An arginine in a loop of the alanine acetyltransferase from Dictyobacter vulcani marks this binding site, with acidic residues nearby and a hydrophobic patch of helix and strand alongside. The binder is a nanobody. Every structure and change in binding described here is computed from modelled interfaces, and none is measured.

Target sequence: MNVIETDRLILRHLTTEDGAFLLALMNDPSWLQFIGDNGVRTLEDACTYIVSGPVAMYARVGFGLYLTALKEDHTPIGICGLIKRESLEDVDIGFAFLSQFWSPGYAYESASAVIAHGRQVLGLQRIVANHLTR

Starting nanobody: QVQLQESGGGLVQAGGSLRLSCAASGTIFSDYSTGWYRQAPGKERELVASIFFNGSTNYADSVKGRFTISRDNAKNTVYLQMNSLKPEDTAVYYCAVIDILGFLSSRRQDYWGQGTQVTVSS

This is the structural model for those sequences.
């Protein structure tokens, strides 16, 4: 189910069918360097992460991190979405993309659409997005 | 907020066993995992084992079959049973509570213990 569509992108719920993609993303050298090693090494690990993280958040609050794919051919390129931590009042935006897709502005395009969706569809009054200013 | 206290480290001969404990104060929410990391001198900190809120576990390849992570919810404590210890397991072991989804934002909230030394002699 598509949650958000942009000019070039589709954002949808993650499912365990996305495990191989998420495994590749979380083991991209740039992910390991800038985000860190979360111990996701196998397809089973990636599927456990999906169920325990994003899918659980969709059930709890109605939003979360979405699989971001190219509209033209549905190639997954990253994740982008909203994060509600139980310990924090405000909602954050978060994203990460395979390094080969960093240059064409996909992160900005998807993050902008997620913010608009959060405000207009979900009724969120405040979304923290500090790292989007670059 | 969550504070973590490790215990159970020490000196042990190769082939021996140790059991590490990580006692948590405060609430660990469902969007966190709890795990053990280790750092040997001159090396980067690496994941050893983790356990998610739903009970699923991960292990580094170097420890699979030898180490077991477990959780006692009544005591708010996570354990690492380390068997068949090798000199290369020598490190400071840290307990951590890791924000599963927050690593992608500027407001990531991870909680770390002070660490406990494990030394395995040959």

Numbering runs sequentially along each chain, without an antibody scheme, which makes that arginine R85. Each design carries one replacement in the nanobody and is compared with the parent, the best design so far.

## Design 1: I100Y

Should I100Y go into affinity maturation? It is optional; predicted binding seems unaffected. In CDR3, I100 only grazes the target's Y49, S52 and G53. Tyrosine rests against Y49 and S52, but the binder's G102 loses its backbone hydrogen bond to target R85. Gains and losses may cancel, and the parent stays.

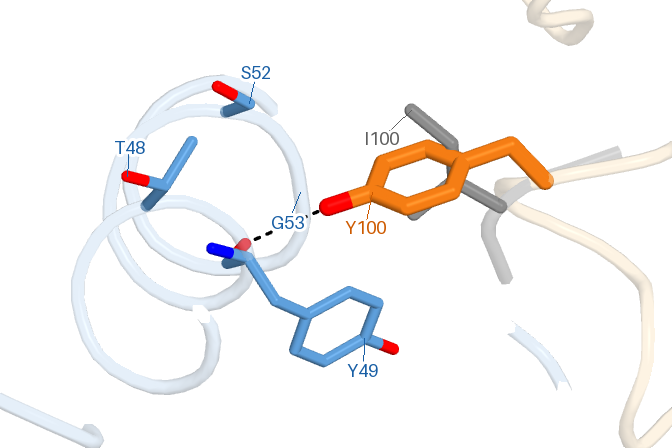
I100Y, with the old side chain gray, the new one orange, and target T48, Y49, S52 and G53 blue. Each close-up shows one of several predicted models, with close polar atoms joined by dashes; a bond that most other predictions lack is treated as absent in the text.

## Design 2: R108F

Compared with the parent, does R108F improve binding? No, predicted binding declines. R108 in CDR3 donates a hydrogen bond to the backbone of target I35, which a phenylalanine side chain cannot do. That may explain the decline, though the variant cannot be placed reliably.

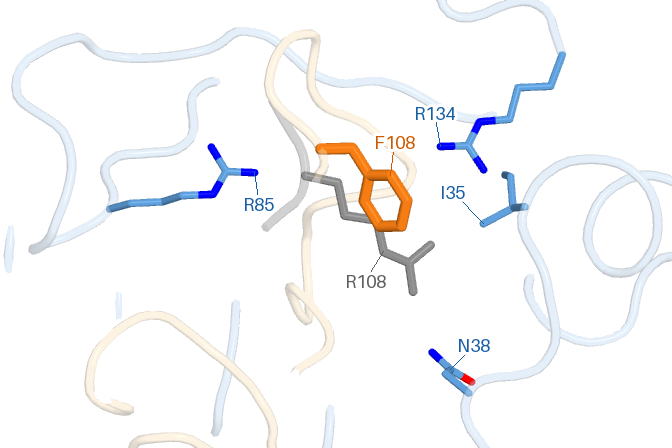
R108F with target I35, N38, R85 and R134.

## Design 3: F52P

Does F52P make this a weaker binder? Yes, it is predicted to be weaker. F52 in CDR2 lies against T48 and S52 on a target helix. The variant's pose is uncertain, but proline removes the broad aromatic face and may also distort the backbone.

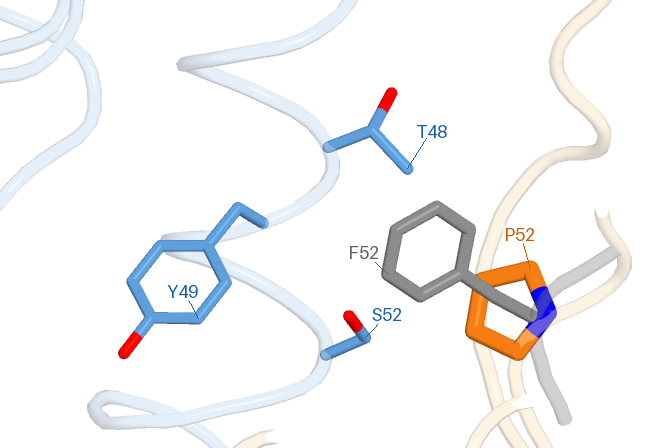
F52P with target T48, Y49 and S52.

## Design 4: F103I

Is F103I worth synthesizing for tighter binding? Probably not; modelled binding looks unchanged. F103 in CDR3 nestles among target M26, W31, I35 and Y49, whereas isoleucine reaches only I35. The contacts do not explain why this costs so little, and phenylalanine stays.

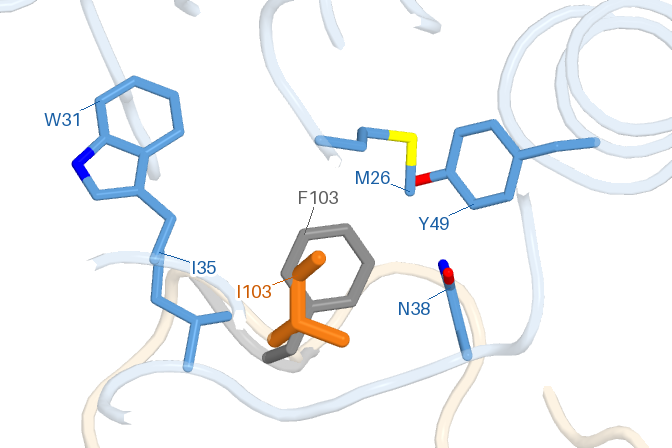
F103I with target M26, W31, I35 and Y49.

## Design 5: F52N

Does F52N loosen the hold on the target? Yes, the computed hold is reduced. Small, polar asparagine replaces the ring that covers target T48 and S52, and no dependable pose emerges. Since proline also does worse here, lost packing is a plausible common cause.

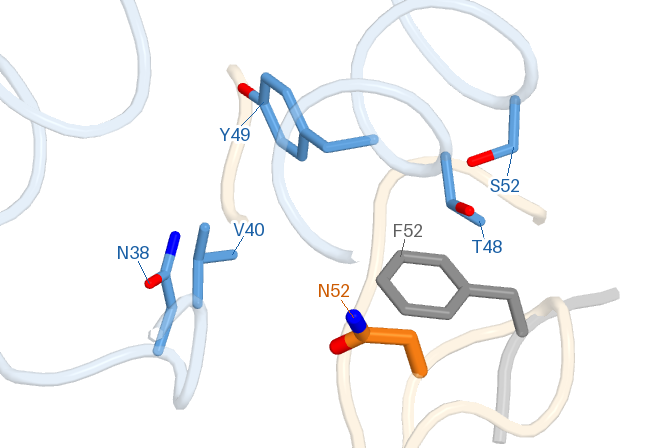
F52N with target N38, V40, T48, Y49 and S52.

## Design 6: D99Y

Does D99Y belong in affinity maturation? No; it is predicted to undermine binding. D99 in CDR3 forms a salt bridge with target R85. Tyrosine's contacts are uncertain, but a bulky neutral ring cannot supply that charge pairing, which probably accounts for the loss.

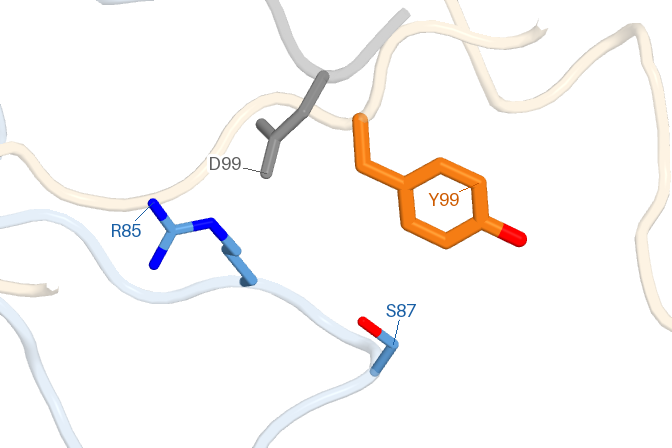
D99Y laid onto the parent's pose, with target R85 and S87.

## Design 7: L101F

Does the L101F version bind better than the parent? Yes, predicted binding improves greatly. L101 in CDR3 touches target Y49, G53, P54 and M57. Phenylalanine gives up Y49 but extends to the strand residues L65 and I83, and its backbone takes over from the binder's G102 in hydrogen bonding to target R85.

The larger ring probably fills the hydrophobic space between helix and strands better. The binder's Y37 and R45 also engage target D37, which may contribute. This design becomes the parent.

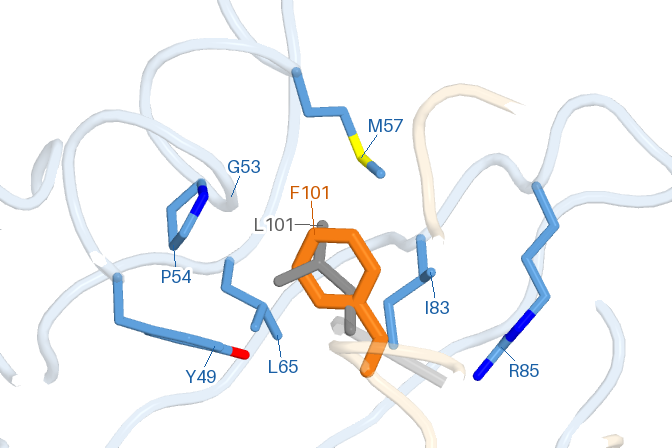
L101F with target Y49, G53, P54, M57, L65, I83 and R85.

## Design 8: S30N

Is the nanobody a weaker binder with S30N? Not weaker, just equivalent in the prediction. S30 in CDR1 hydrogen bonds to target R60 and E86. Asparagine keeps the bonds to E86 and leans against R60, apparently an even trade. Serine stays.

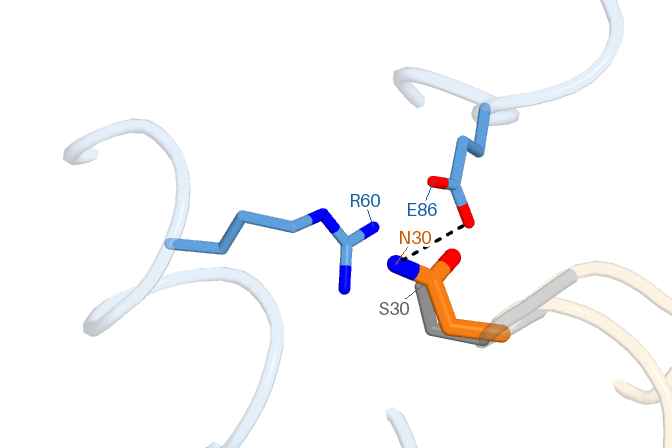
S30N with target R60 and E86.

## Design 9: N54Y

If tighter binding is the goal, is N54Y worth making? No, it is expected to bind far worse. N54 in CDR2 sits against target S52 and hydrogen bonds to it. Tyrosine may be too large for this close approach to the helix, though no trustworthy pose confirms it.

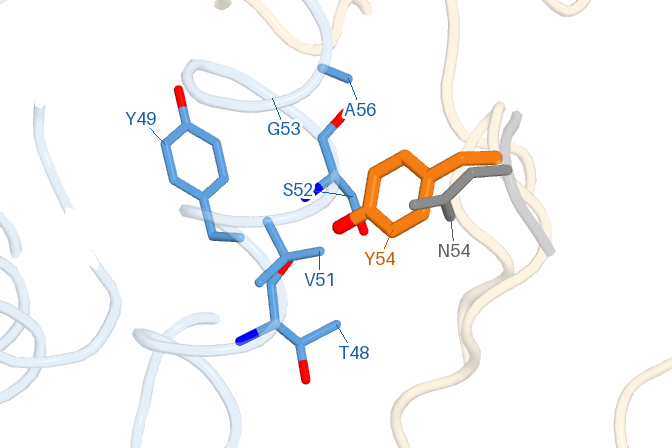
N54Y laid onto the parent's pose, with target T48, V51, S52 and A56.

## Design 10: S33K

Does S33K weaken the nanobody's grip? No, the modelled grip becomes firmer. S33 in CDR1 has no consistent contact with the target. Lysine lies along target N38 and hydrogen bonds to its backbone, so its length seems to bridge a gap that serine cannot. S33K joins L101F in the parent.

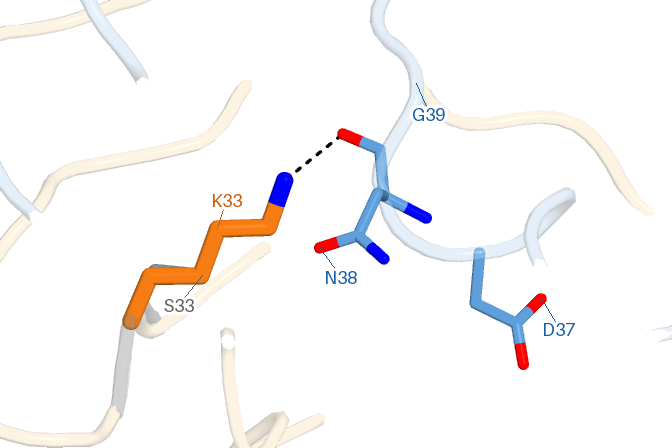
S33K with target D37, N38 and G39.

## Design 11: F101L

Should the reversion F101L enter affinity maturation? No; it severely undermines predicted binding. Leucine still reaches target L65 and I83 here, but trades G53 for Y49 and loses the backbone hydrogen bond to R85. The binder's Y37 and R45 also release target D37. Phenylalanine's advantage may therefore lie less in reach alone than in how it seats the whole nanobody.

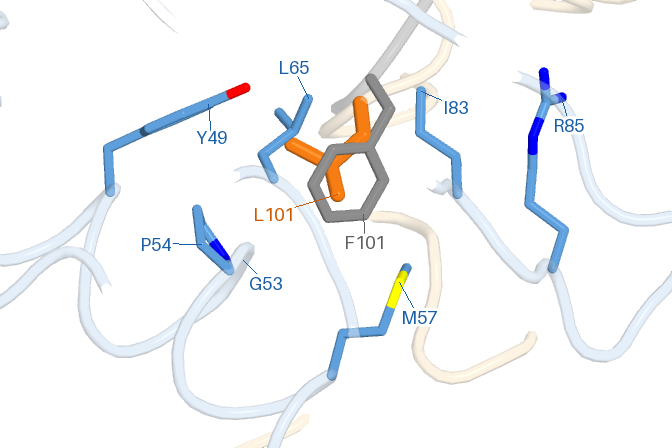
F101L with target Y49, G53, L65, I83 and R85.

## Design 12: S106T

Against the parent, does S106T improve binding? No, computed binding is on a par. S106 in CDR3 touches target N130 and H131 and hydrogen bonds to the N130 backbone. Threonine merely brushes H131 and L132, and the binder's R107 loses its salt bridge to target D92. These losses leave the even result unexplained, and serine stays.

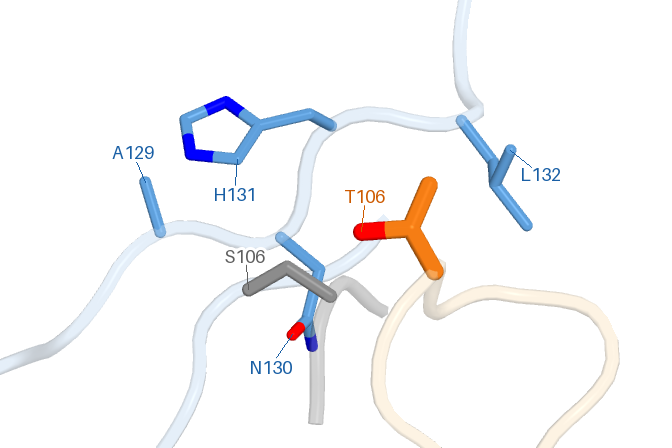
S106T with target N130, H131 and L132.

## Design 13: L104R

Does L104R give a weaker binder? Yes, weaker by prediction. L104 in CDR3 sits among target L65, I79, I83, F95 and A96. Arginine leaves this cluster for glancing contacts with target residues such as F34 and W102, and the binder's Y37 and R45 lose target D37. Burying a charge among nonpolar side chains is probably too costly.

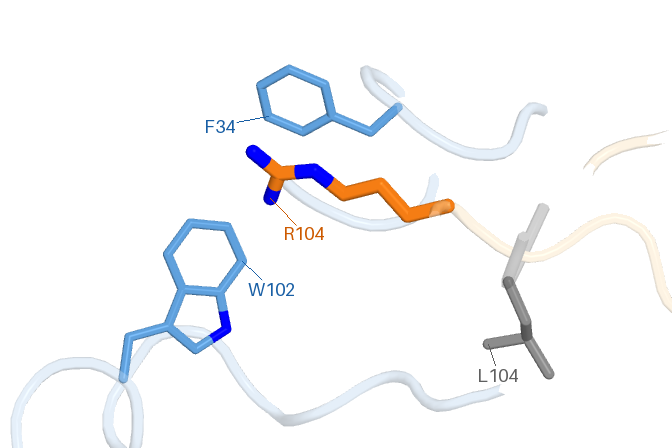
L104R, with the old binder laid onto the new pose beside target F34 and W102.

## Design 14: F29D

Does F29D merit synthesis for tighter binding? Likely so, as predicted binding improves. F29 in CDR1 rests on target E86 and S87. Aspartate still touches E86 and adds a hydrogen bond to the S87 backbone, while the binder's D31 gains a salt bridge to target R60. A polar side chain seems to suit this loop, despite the like charge of E86 nearby. F29D is carried forward.

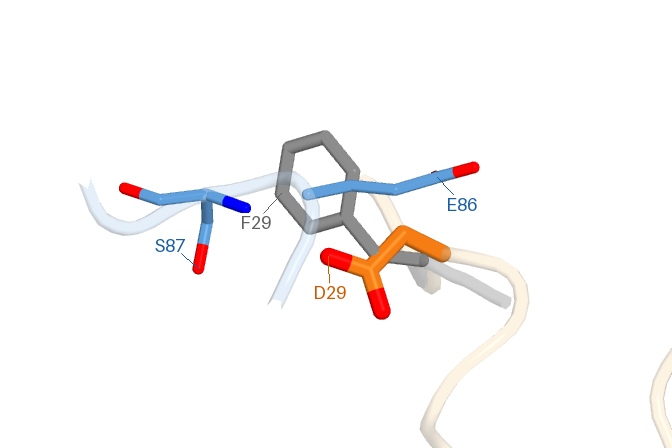
F29D with target E86 and S87.

## Design 15: S106L

Does S106L reduce how well the binder holds on? Yes, the predicted hold is reduced. In this parent, the backbone of S106 hydrogen bonds to target N130. Leucine contacts H131 instead, and the binder's R107 slips off target V128. Since threonine gives up N130 without penalty, leucine's greater bulk or nonpolar character is the likelier cause.

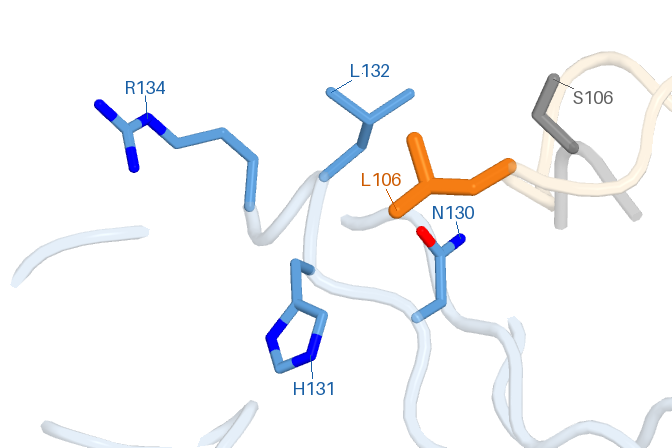
S106L with target N130, H131, L132 and R134.

## Design 16: S30L

Should affinity maturation include S30L? It is optional; computed binding seems unaffected. Leucine loses serine's side-chain hydrogen bond to target E86, but lies against R60 and E86. Serine, asparagine and leucine all keep the backbone bond to E86, which may explain the tolerance. The parent stays.

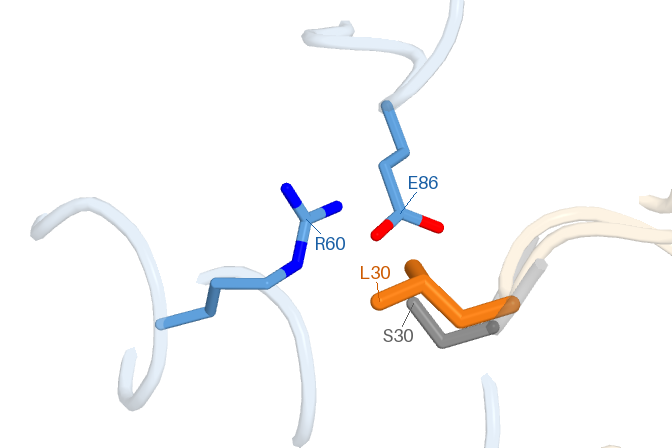
S30L with target R60 and E86.

## What the target wants

The best design overall is design 14, F29D/S33K/L101F, which is predicted to bind far better than the starting nanobody through a confidently modelled interface.

Final sequence: QVQLQESGGGLVQAGGSLRLSCAASGTIDSDYKTGWYRQAPGKERELVASIFFNGSTNYADSVKGRFTISRDNAKNTVYLQMNSLKPEDTAVYYCAVIDIFGFLSSRRQDYWGQGTQVTVSS

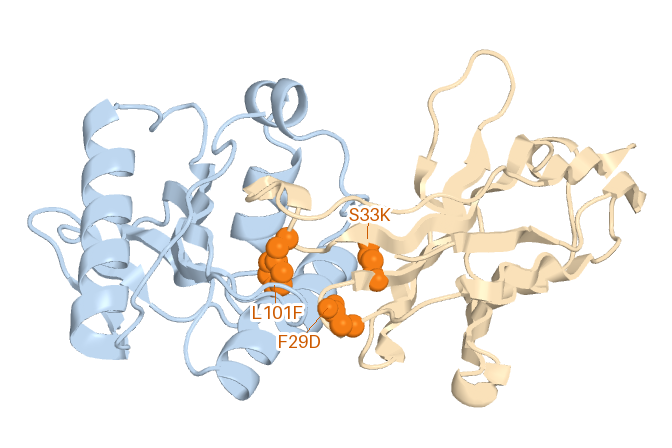
The final complex, with the target pale blue, the binder pale orange and the F29D/S33K/L101F side chains as orange spheres.

The predictions favor a CDR3 that brings hydrophobic side chains to the target's patch around M57, L65 and I83, with phenylalanine at binder position 101 above all and leucine at 104. Position 103 accepts phenylalanine or isoleucine. Around this core, they favor an acidic residue at 99 to pair with target R85, arginine at 108, and a small polar residue at 106.

In CDR2, aromatic F52 and compact, hydrogen-bonding N54 suit the target helix bearing S52. In CDR1, D29 and K33 are favored, each reaching the backbone of a target loop. Binder positions 30 and 100 tolerate the replacements tried.

The predictions argue against shrinking 101 to leucine, placing a positive charge at 104, removing the aromatic ring at 52, exchanging the charges at 99 or 108 for aromatic rings, and putting large side chains at 54 or 106.